Our starting design is a nanobody of 118 residues, and its target is a ParB/Sulfiredoxin domain-containing protein from Microbacteriaceae.

The target: MLWHPDPAAHDYDAAASYLALTIRAKDARRIADRLRAAKSTSFKAKDILRASALPLLPRDNPDVAKQLGRIAVGEPLSPCLIVRGDLAGGRPAQIADGYHRVCASNYIDEDADIPVRIVGL

The starting nanobody: QVQLVESGGGLVQPGGSLRLSCVASGFTSIVVYSNWFRQAPGKEREFVAGVLSVLDLTYYADSVKGRFTVSRDDAKNTVYLQMNSLKPEDTGVYYCKRLYLRENKVLWGQGTQVTVSS

The predicted pose of the binder on its target:
Amino acid sequence: MLWHPDPAAHDYDAAASYLALTIRAKDARRIADRLRAAKSTSFKAKDILRASALPLLPRDNPDVAKQLGRIAVGEPLSPCLIVRGDLAGGRPAQIADGYHRVCASNYIDEDADIPVRIVGL
Amino acid sequence: QVQLVESGGGLVQPGGSLRLSCVASGFTSIVVYSNWFRQAPGKEREFVAGVLSVLDLTYYADSVKGRFTVSRDDAKNTVYLQMNSLKPEDTGVYYCKRLYLRENKVLWGQGTQVTVSS
């Protein structure tokens, strides 16, 4: 699978909008800014889903199927944006951007290394 | 050394048909996708059709839907492109592209010329 080296500028806005559902908008924006400054790393698709406590969506889910189509034609995917979980506090990781890309990648190879940027809350 | 070799190109009249083949030689590894691209003179290489092998899903550019069919023979390590109802706009060099799972490596063939002319 091909990946862009960096997320698009609008991906950080999408992540902030997602986070604003559960935290104050100013704090969501600060986390998005920290994600923009974070170094790239990687995690396995299966580990991201498990740490996030999220299901593997069906491959016929419209958004997953869209990502599978991009993979199939060799279009690069954007790296994912993750907020680190808190094991001691029982809070799962948050896929602030890229859930359907993680699902699509998992169907290709559950051990696929997914490029991410990740920060704590 | 792994190579992809395309064959089956040629000169054909509008409305005609051709069948392209892409044979991989060398090693056998799990293929993520096998795709056909084409390039007309002075234009960028464009996606035509392909198969996402791990899920057995096929994909087509809008310009070729209903006219072209991709298929494969895994025993022969070969992917085919059946091209029907050919148009002058289909003229170009057709390339085979594969992505191998474990290597995460893209491989291109040398190309085969298709010319659709009156």
């Amino acid at each position: 699978m091909l990946w862009h080296p960096d997320p698009a500028a609008h991906d950080y806005d999408a992540a902030a909008s997602y986070l604003a559902l559960t935290i104050r908008a100013k704090d969501a924006r600060r986390i998005a800014d920290r994600l923009r400054a974070a170094k790239s790393t990687s995690f396995k698709a299966k580990d991201i889903l498990r740490a996030s406590a999220l299901p593997l969506l069906p491959r016929d889910n419209p958004d997953v199927a869209k990502q599978l189509g991009r993979i199939a034609v060799g279009e690069p995917l954007s790296p994912c944006l993750i907020v680190r979980g808190d094991l001691a506090g029982g809070r799962p990781a948050q896929i602030a951007d890229g859930y359907h890309r993680v699902c699509a990648s998992n169907y290709i190879d559950e051990d696929a290394d997914i490029p991410v940027r990740i920060v704590g809350l | 050394q792994v190579q992809l070799v395309e064959s089956g190109g040629g000169l054909v009249q509008p409305g005609g048909s051709l069948r392209l083949s892409c044979v991989a030689s060398g090693f056998t590894s799990i293929v993520v996708y096998s795709n056909w691209f084409r390039q007309a003179p002075g234009k960028e290489r464009e996606f035509v059709a392909g198969v996402l092998s791990v899920l057995d899903l096929t994909y087509y550019a809008d310009s070729v839907k209903g006219r072209f069919t991709v298929s494969r023979d895994d025993a022969k390590n070969t992917v085919y492109l059946q091209m029907n109802s050919l148009k002058p706009e289909d003229t170009g060099v057709y390339y085979c592209k594969r992505l191998y799972l474990r290597e995460n490596k893209v491989l291109w063939g040398q190309g085969t010329q298709v010319t659709v002319s009156s």

We number each chain sequentially, without an antibody scheme. Every structure and outcome here is a model's prediction, untested by experiment.

The nanobody sits against a helical, largely nonpolar patch. Its Y33, F47, L52, L55 and Y59 cover the target's stretch from L68 to G74, and its N35 hydrogen-bonds to the backbone of A72. The binder's V32, L52 and V54 surround target I108, while in CDR3, L101 meets target D109 and N104 bonds to the backbone of target M1. Each round alters the parent, our best nanobody so far.

## Round 1: positions 33 and 55

We swap Y to F at position 33 and L to Y at 55. Benchmarked against the parent, the variant ranks far lower for predicted binding. Y33 lay against target A72 and G74, and L55 against L68; now the model cannot place the binder reliably. The lost hydroxyl or the added bulk could be responsible.

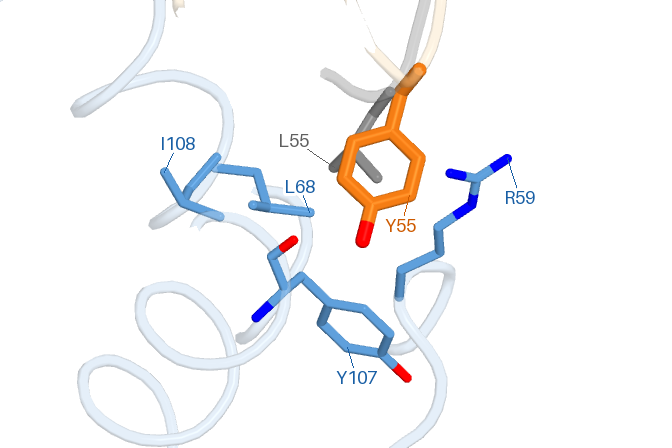
L to Y at 55, overlaid on the parent's pose near target L68 and Y107, with the old side chain gray, the new orange and target residues blue. These views use one predicted model apiece and draw its polar contacts as dashes; a bond that most other predictions lack is treated as absent in the text.

## Round 2: positions 52 and 104

Placed in the parent, L to Q at 52 and N to Y at 104 shift predicted binding very unfavorably. No dependable pose emerges. Glutamine brings a polar amide where leucine touched target A72 and I108, and tyrosine may forfeit the hydrogen bond to M1. We stay with the start.

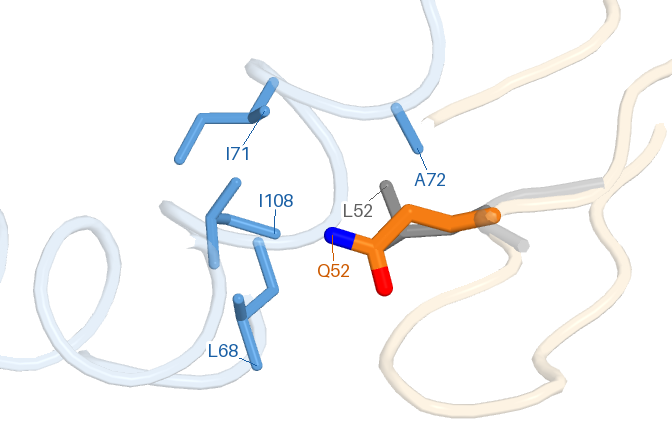
L to Q at 52, overlaid on the parent's pose among target L68, I71, A72 and I108.

## Round 3: positions 55 and 106

The computed verdict on L to T at 55 and V to T at 106 is greatly reduced binding. The leucine rested on target L68 and the valine grazed L2. Threonine offers both a less greasy partner, which may be why the docking becomes uncertain.

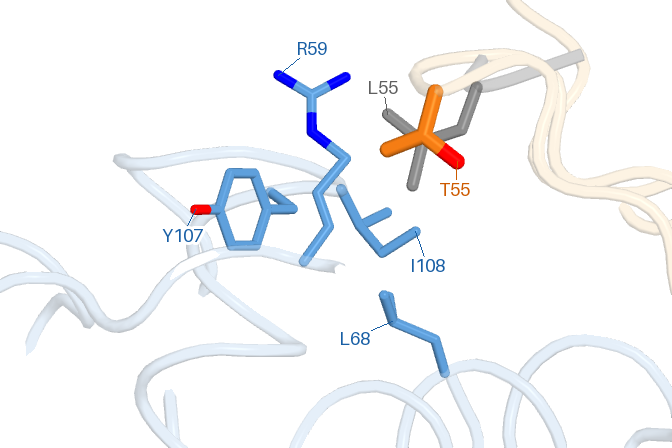
L to T at 55, with target R59, L68, Y107 and I108.

## Round 4: positions 29 and 58

Next we build S to G at 29 and T to Y at 58. This variant is predicted to be the stronger binder, and becomes the parent. Neither position holds a steady target contact before or after, so contacts don't explain the gain.

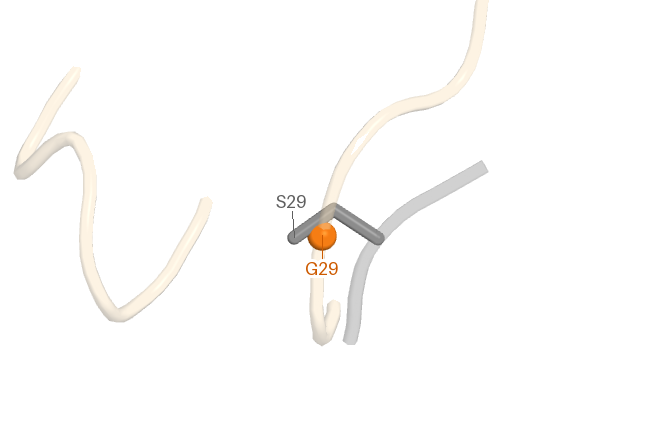
S to G at 29, with no target residue close enough to draw.

## Round 5: positions 97 and 105

Following K to S at 97 and K to I at 105, both in CDR3, predicted affinity increases, and we keep both. K97 only brushed target G74; neither replacement makes a lasting contact, nor did K105. Shedding positive charge might help, but that is conjecture.

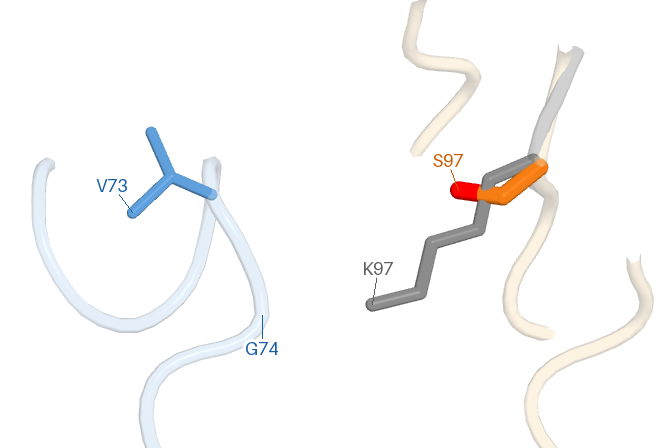
K to S at 97, beside target V73 and G74.

## Round 6: positions 54 and 97

With V to K at 54 and S back to K at 97, the variant performs worse than the parent in the model. K54 trades valine's nonpolar contact with target I108 for a hydrogen bond to its backbone, and K97 again skims G74. The lost packing or the added charge may outweigh that bond.

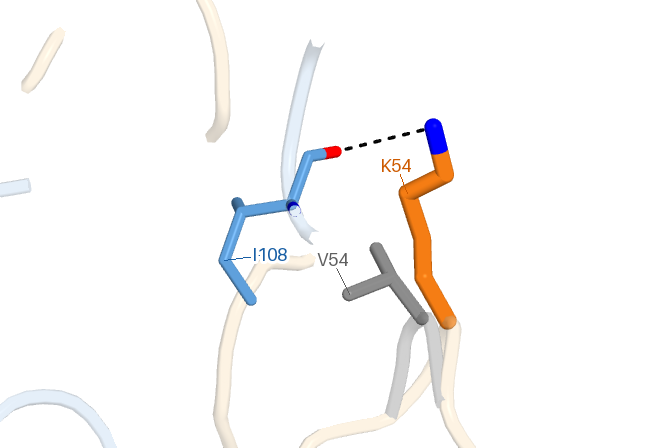
V to K at 54, beside target I108.

## Round 7: positions 52 and 104

Now take L to W at 52, with N to Y at 104. Against the parent, this ranks far lower for predicted binding, and its placement is unresolved. L52 nestles among target L68, A72 and I108, where tryptophan may be too large. But the bond from N104 to target M1 is also at stake.

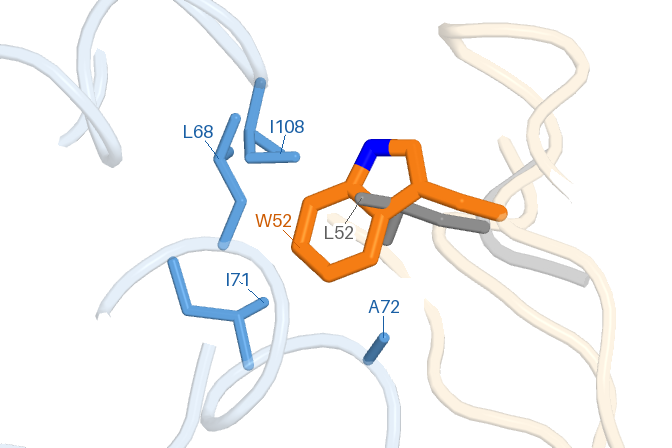
L to W at 52, overlaid on the parent's pose among target L68, I71, A72 and I108.

## Round 8: positions 54 and 106

V to E at 54 and V to F at 106 move predicted binding sharply in the unfavorable direction. These valines touched target I108 and L2, respectively, and the variant has no trustworthy pose. A charge beside I108 or a crowding ring beside L2 could each explain it.

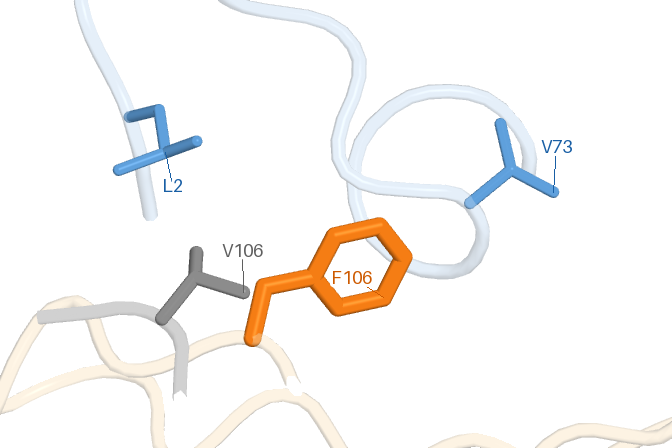
V to F at 106, near target L2 and V73.

## Round 9: position 57

For L to M at 57, the model's verdict is essentially unchanged binding. Leucine had no stable contact, and the longer methionine just reaches target L68, apparently too lightly to matter. The parent stays.

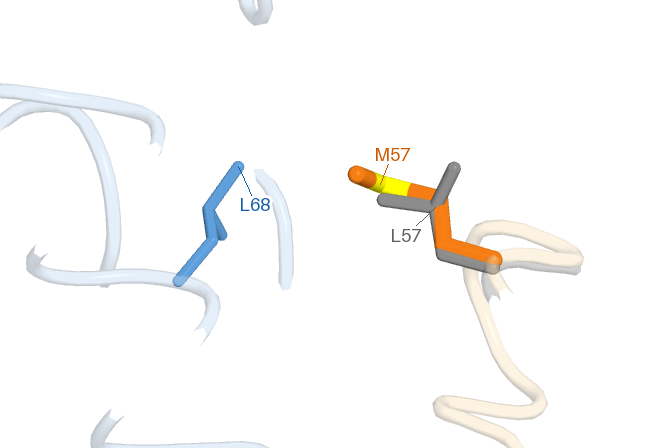
L to M at 57, beside target L68.

## Round 10: position 52

Built from the parent, the variant with L to R at 52 is predicted to be much the weaker binder. It has no reliable pose, and here a single swap is responsible. Arginine puts a long, charged side chain among target L68, A72 and I108. Together with the glutamine and tryptophan variants, this suggests a site suited to a medium-sized hydrophobe.

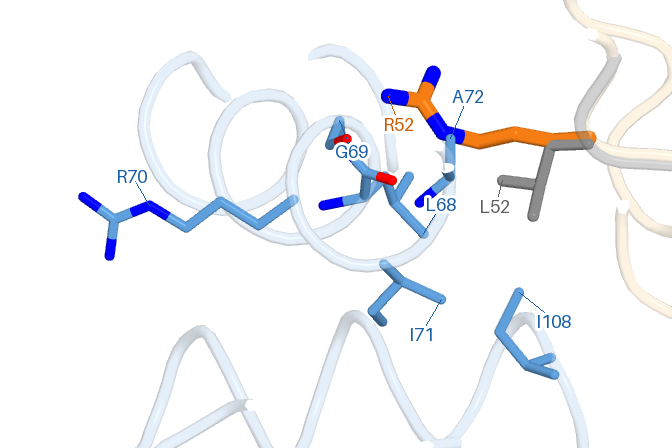
L to R at 52, overlaid on the parent's pose near target L68, A72 and I108.

## Round 11: positions 55 and 101

After L to F at 55 and L to T at 101, predicted affinity drops steeply. L55 lay against target L68 and Y107, and L101 against D109; the variant cannot be docked with confidence. Phenylalanine is still hydrophobic, so shape may matter at 55, though the shorter threonine could equally be at fault.

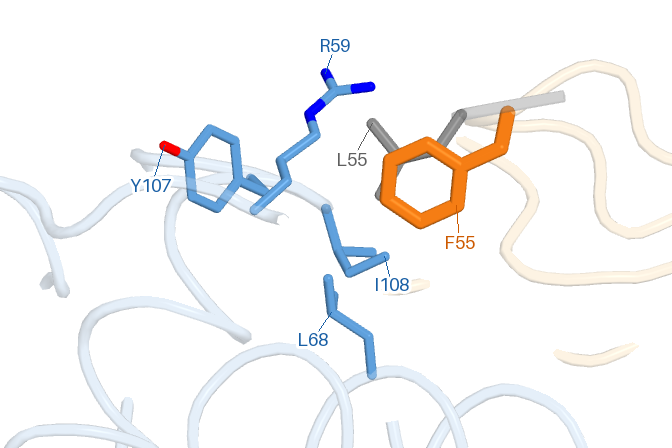
L to F at 55, with target R59, L68, Y107 and I108.

## Round 12: positions 54, 57 and 99

We combine V to Q at 54, L to M at 57 and L to F at 99. The variant outperforms the parent in the prediction, and all three carry forward.

Q54 keeps the contact with target I108, and M57 settles against L68. F99 covers target M1 and L2, where leucine only grazed M1. Elsewhere, binder I30 gains target D109, L52 gains I71, and L101 gains M1. Broader packing plausibly explains the gain, but no single swap earns the credit; M57 alone made no clear difference.

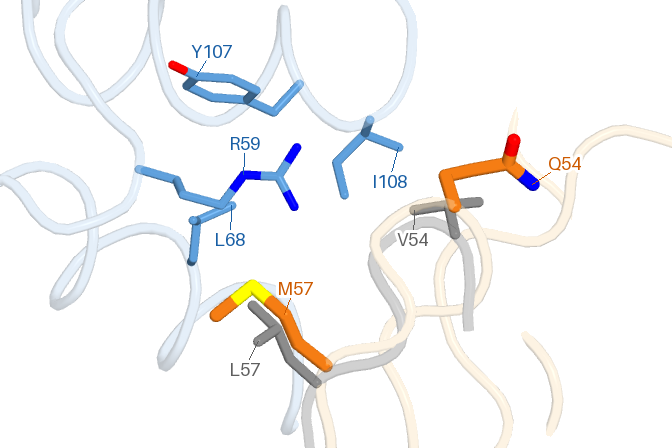
V to Q at 54 and L to M at 57, near target L68, Y107 and I108.

## Round 13: position 53

With S to E at 53, in CDR2, the variant ranks above the parent for predicted binding and replaces it. Neither side chain holds a target contact. Any effect through charge or loop shape is our inference.

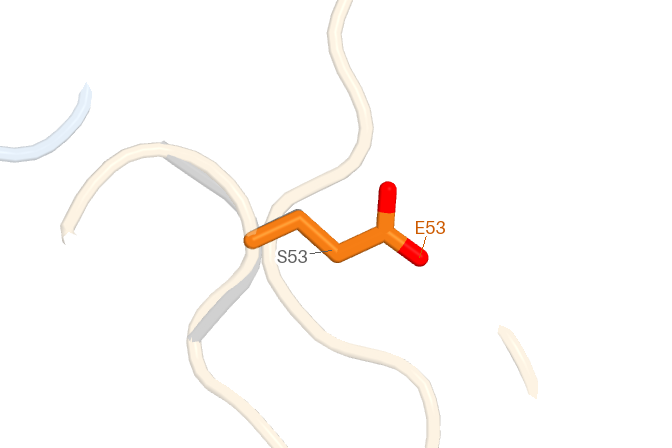
S to E at 53, with no target residue close enough to draw.

## Round 14: positions 30, 59 and 99

Together, I to Y at 30, Y to W at 59 and F back to L at 99 shift predicted binding unfavorably. Y30 retains target D109 and adds a hydrogen bond to the backbone of I108. W59 adds target L68 to G69 and A72, and L99 still touches M1 and L2. But binder Q54 loses I108, so the larger rings may disturb their neighbors' fit.

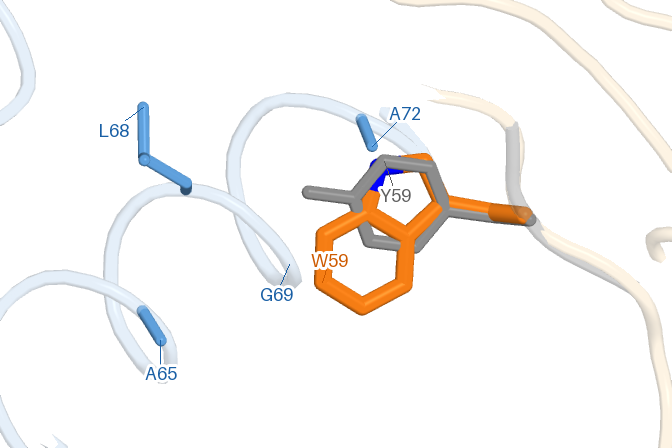
Y to W at 59, with target A65, L68, G69 and A72.

## Round 15: positions 55 and 99

On L to G at 55 and F to Y at 99, the computed verdict is much poorer binding. Y99 keeps target M1 and L2 and bonds to M1's backbone. Glycine, however, gives up leucine's hold on target L68, Y107 and I108, merely brushing R59, and binder I30 loses D109. The missing leucine is the likelier cause, though it isn't isolated.

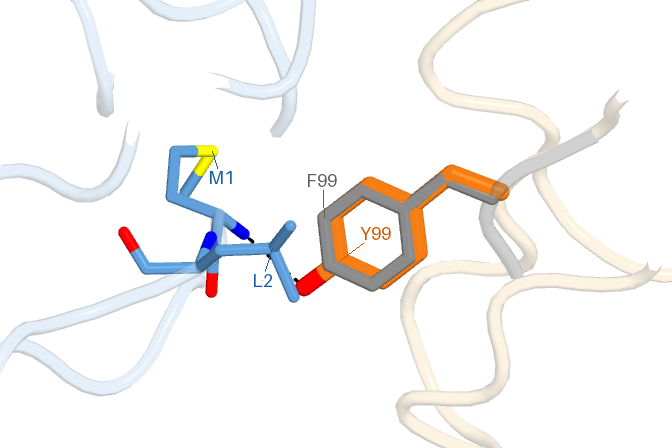
F to Y at 99, beside target M1 and L2.

## Round 16: positions 54 and 99

We build Q to H at 54 and F to K at 99, and the model finds a far weaker binder. H54 stays on target I108 and bonds to the backbone of Y107, while K99 keeps L2 but loses M1. Binder I30, L55 and V106 also lose target D109, L68 and L2, respectively, suggesting a wider loosening.

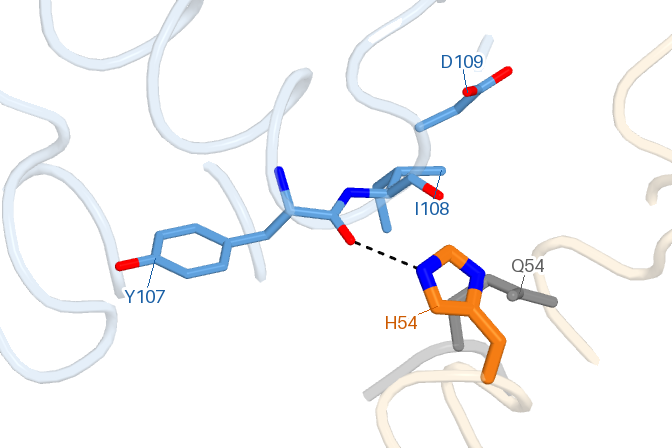
Q to H at 54, with target Y107, I108 and D109.

## What the target wants

Our best design comes from round 13. It carries G29, E53, Q54, M57, Y58, S97, F99 and I105, with a confidently modelled interface and far better predicted binding than the start.

Its sequence: QVQLVESGGGLVQPGGSLRLSCVASGFTGIVVYSNWFRQAPGKEREFVAGVLEQLDMYYYADSVKGRFTVSRDDAKNTVYLQMNSLKPEDTGVYYCSRFYLRENIVLWGQGTQVTVSS

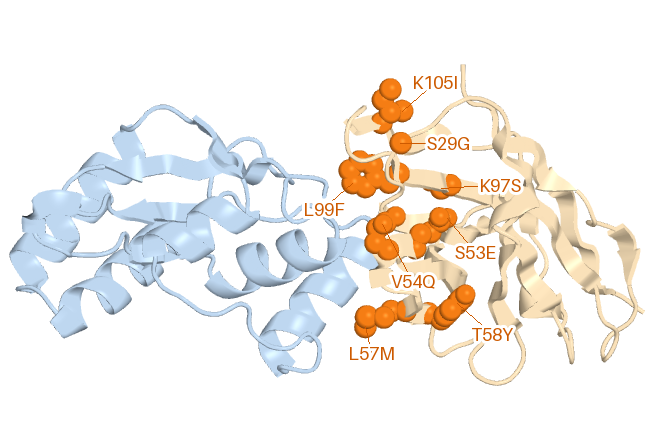
The final complex, target pale blue and binder pale orange, with side chains that differ from the start as orange spheres.

The predictions favor leucines at binder positions 52 and 55, filling the surface around target L68 and I108. Every variant replacing either fares far worse, although only arginine at 52 is tested alone. Around them, keep the aromatics Y33, F47 and Y59 along the target's G69 to G74 stretch, N35 for its backbone bond, and V32 on I108.

At the edges, the favored design has uncharged Q54 on target I108, M57 on L68, and nonpolar I30 and L101 against D109, with F99 and V106 covering the target's N-terminus. Away from the interface, glutamate at 53 helps, as does the paired removal of lysines 97 and 105.

The predictions argue against charge at 52 and, less directly, at 54 and 99. Above all, avoid giving up nonpolar packing for a backbone hydrogen bond: each variant that gains one here also loses packing, and ranks lower.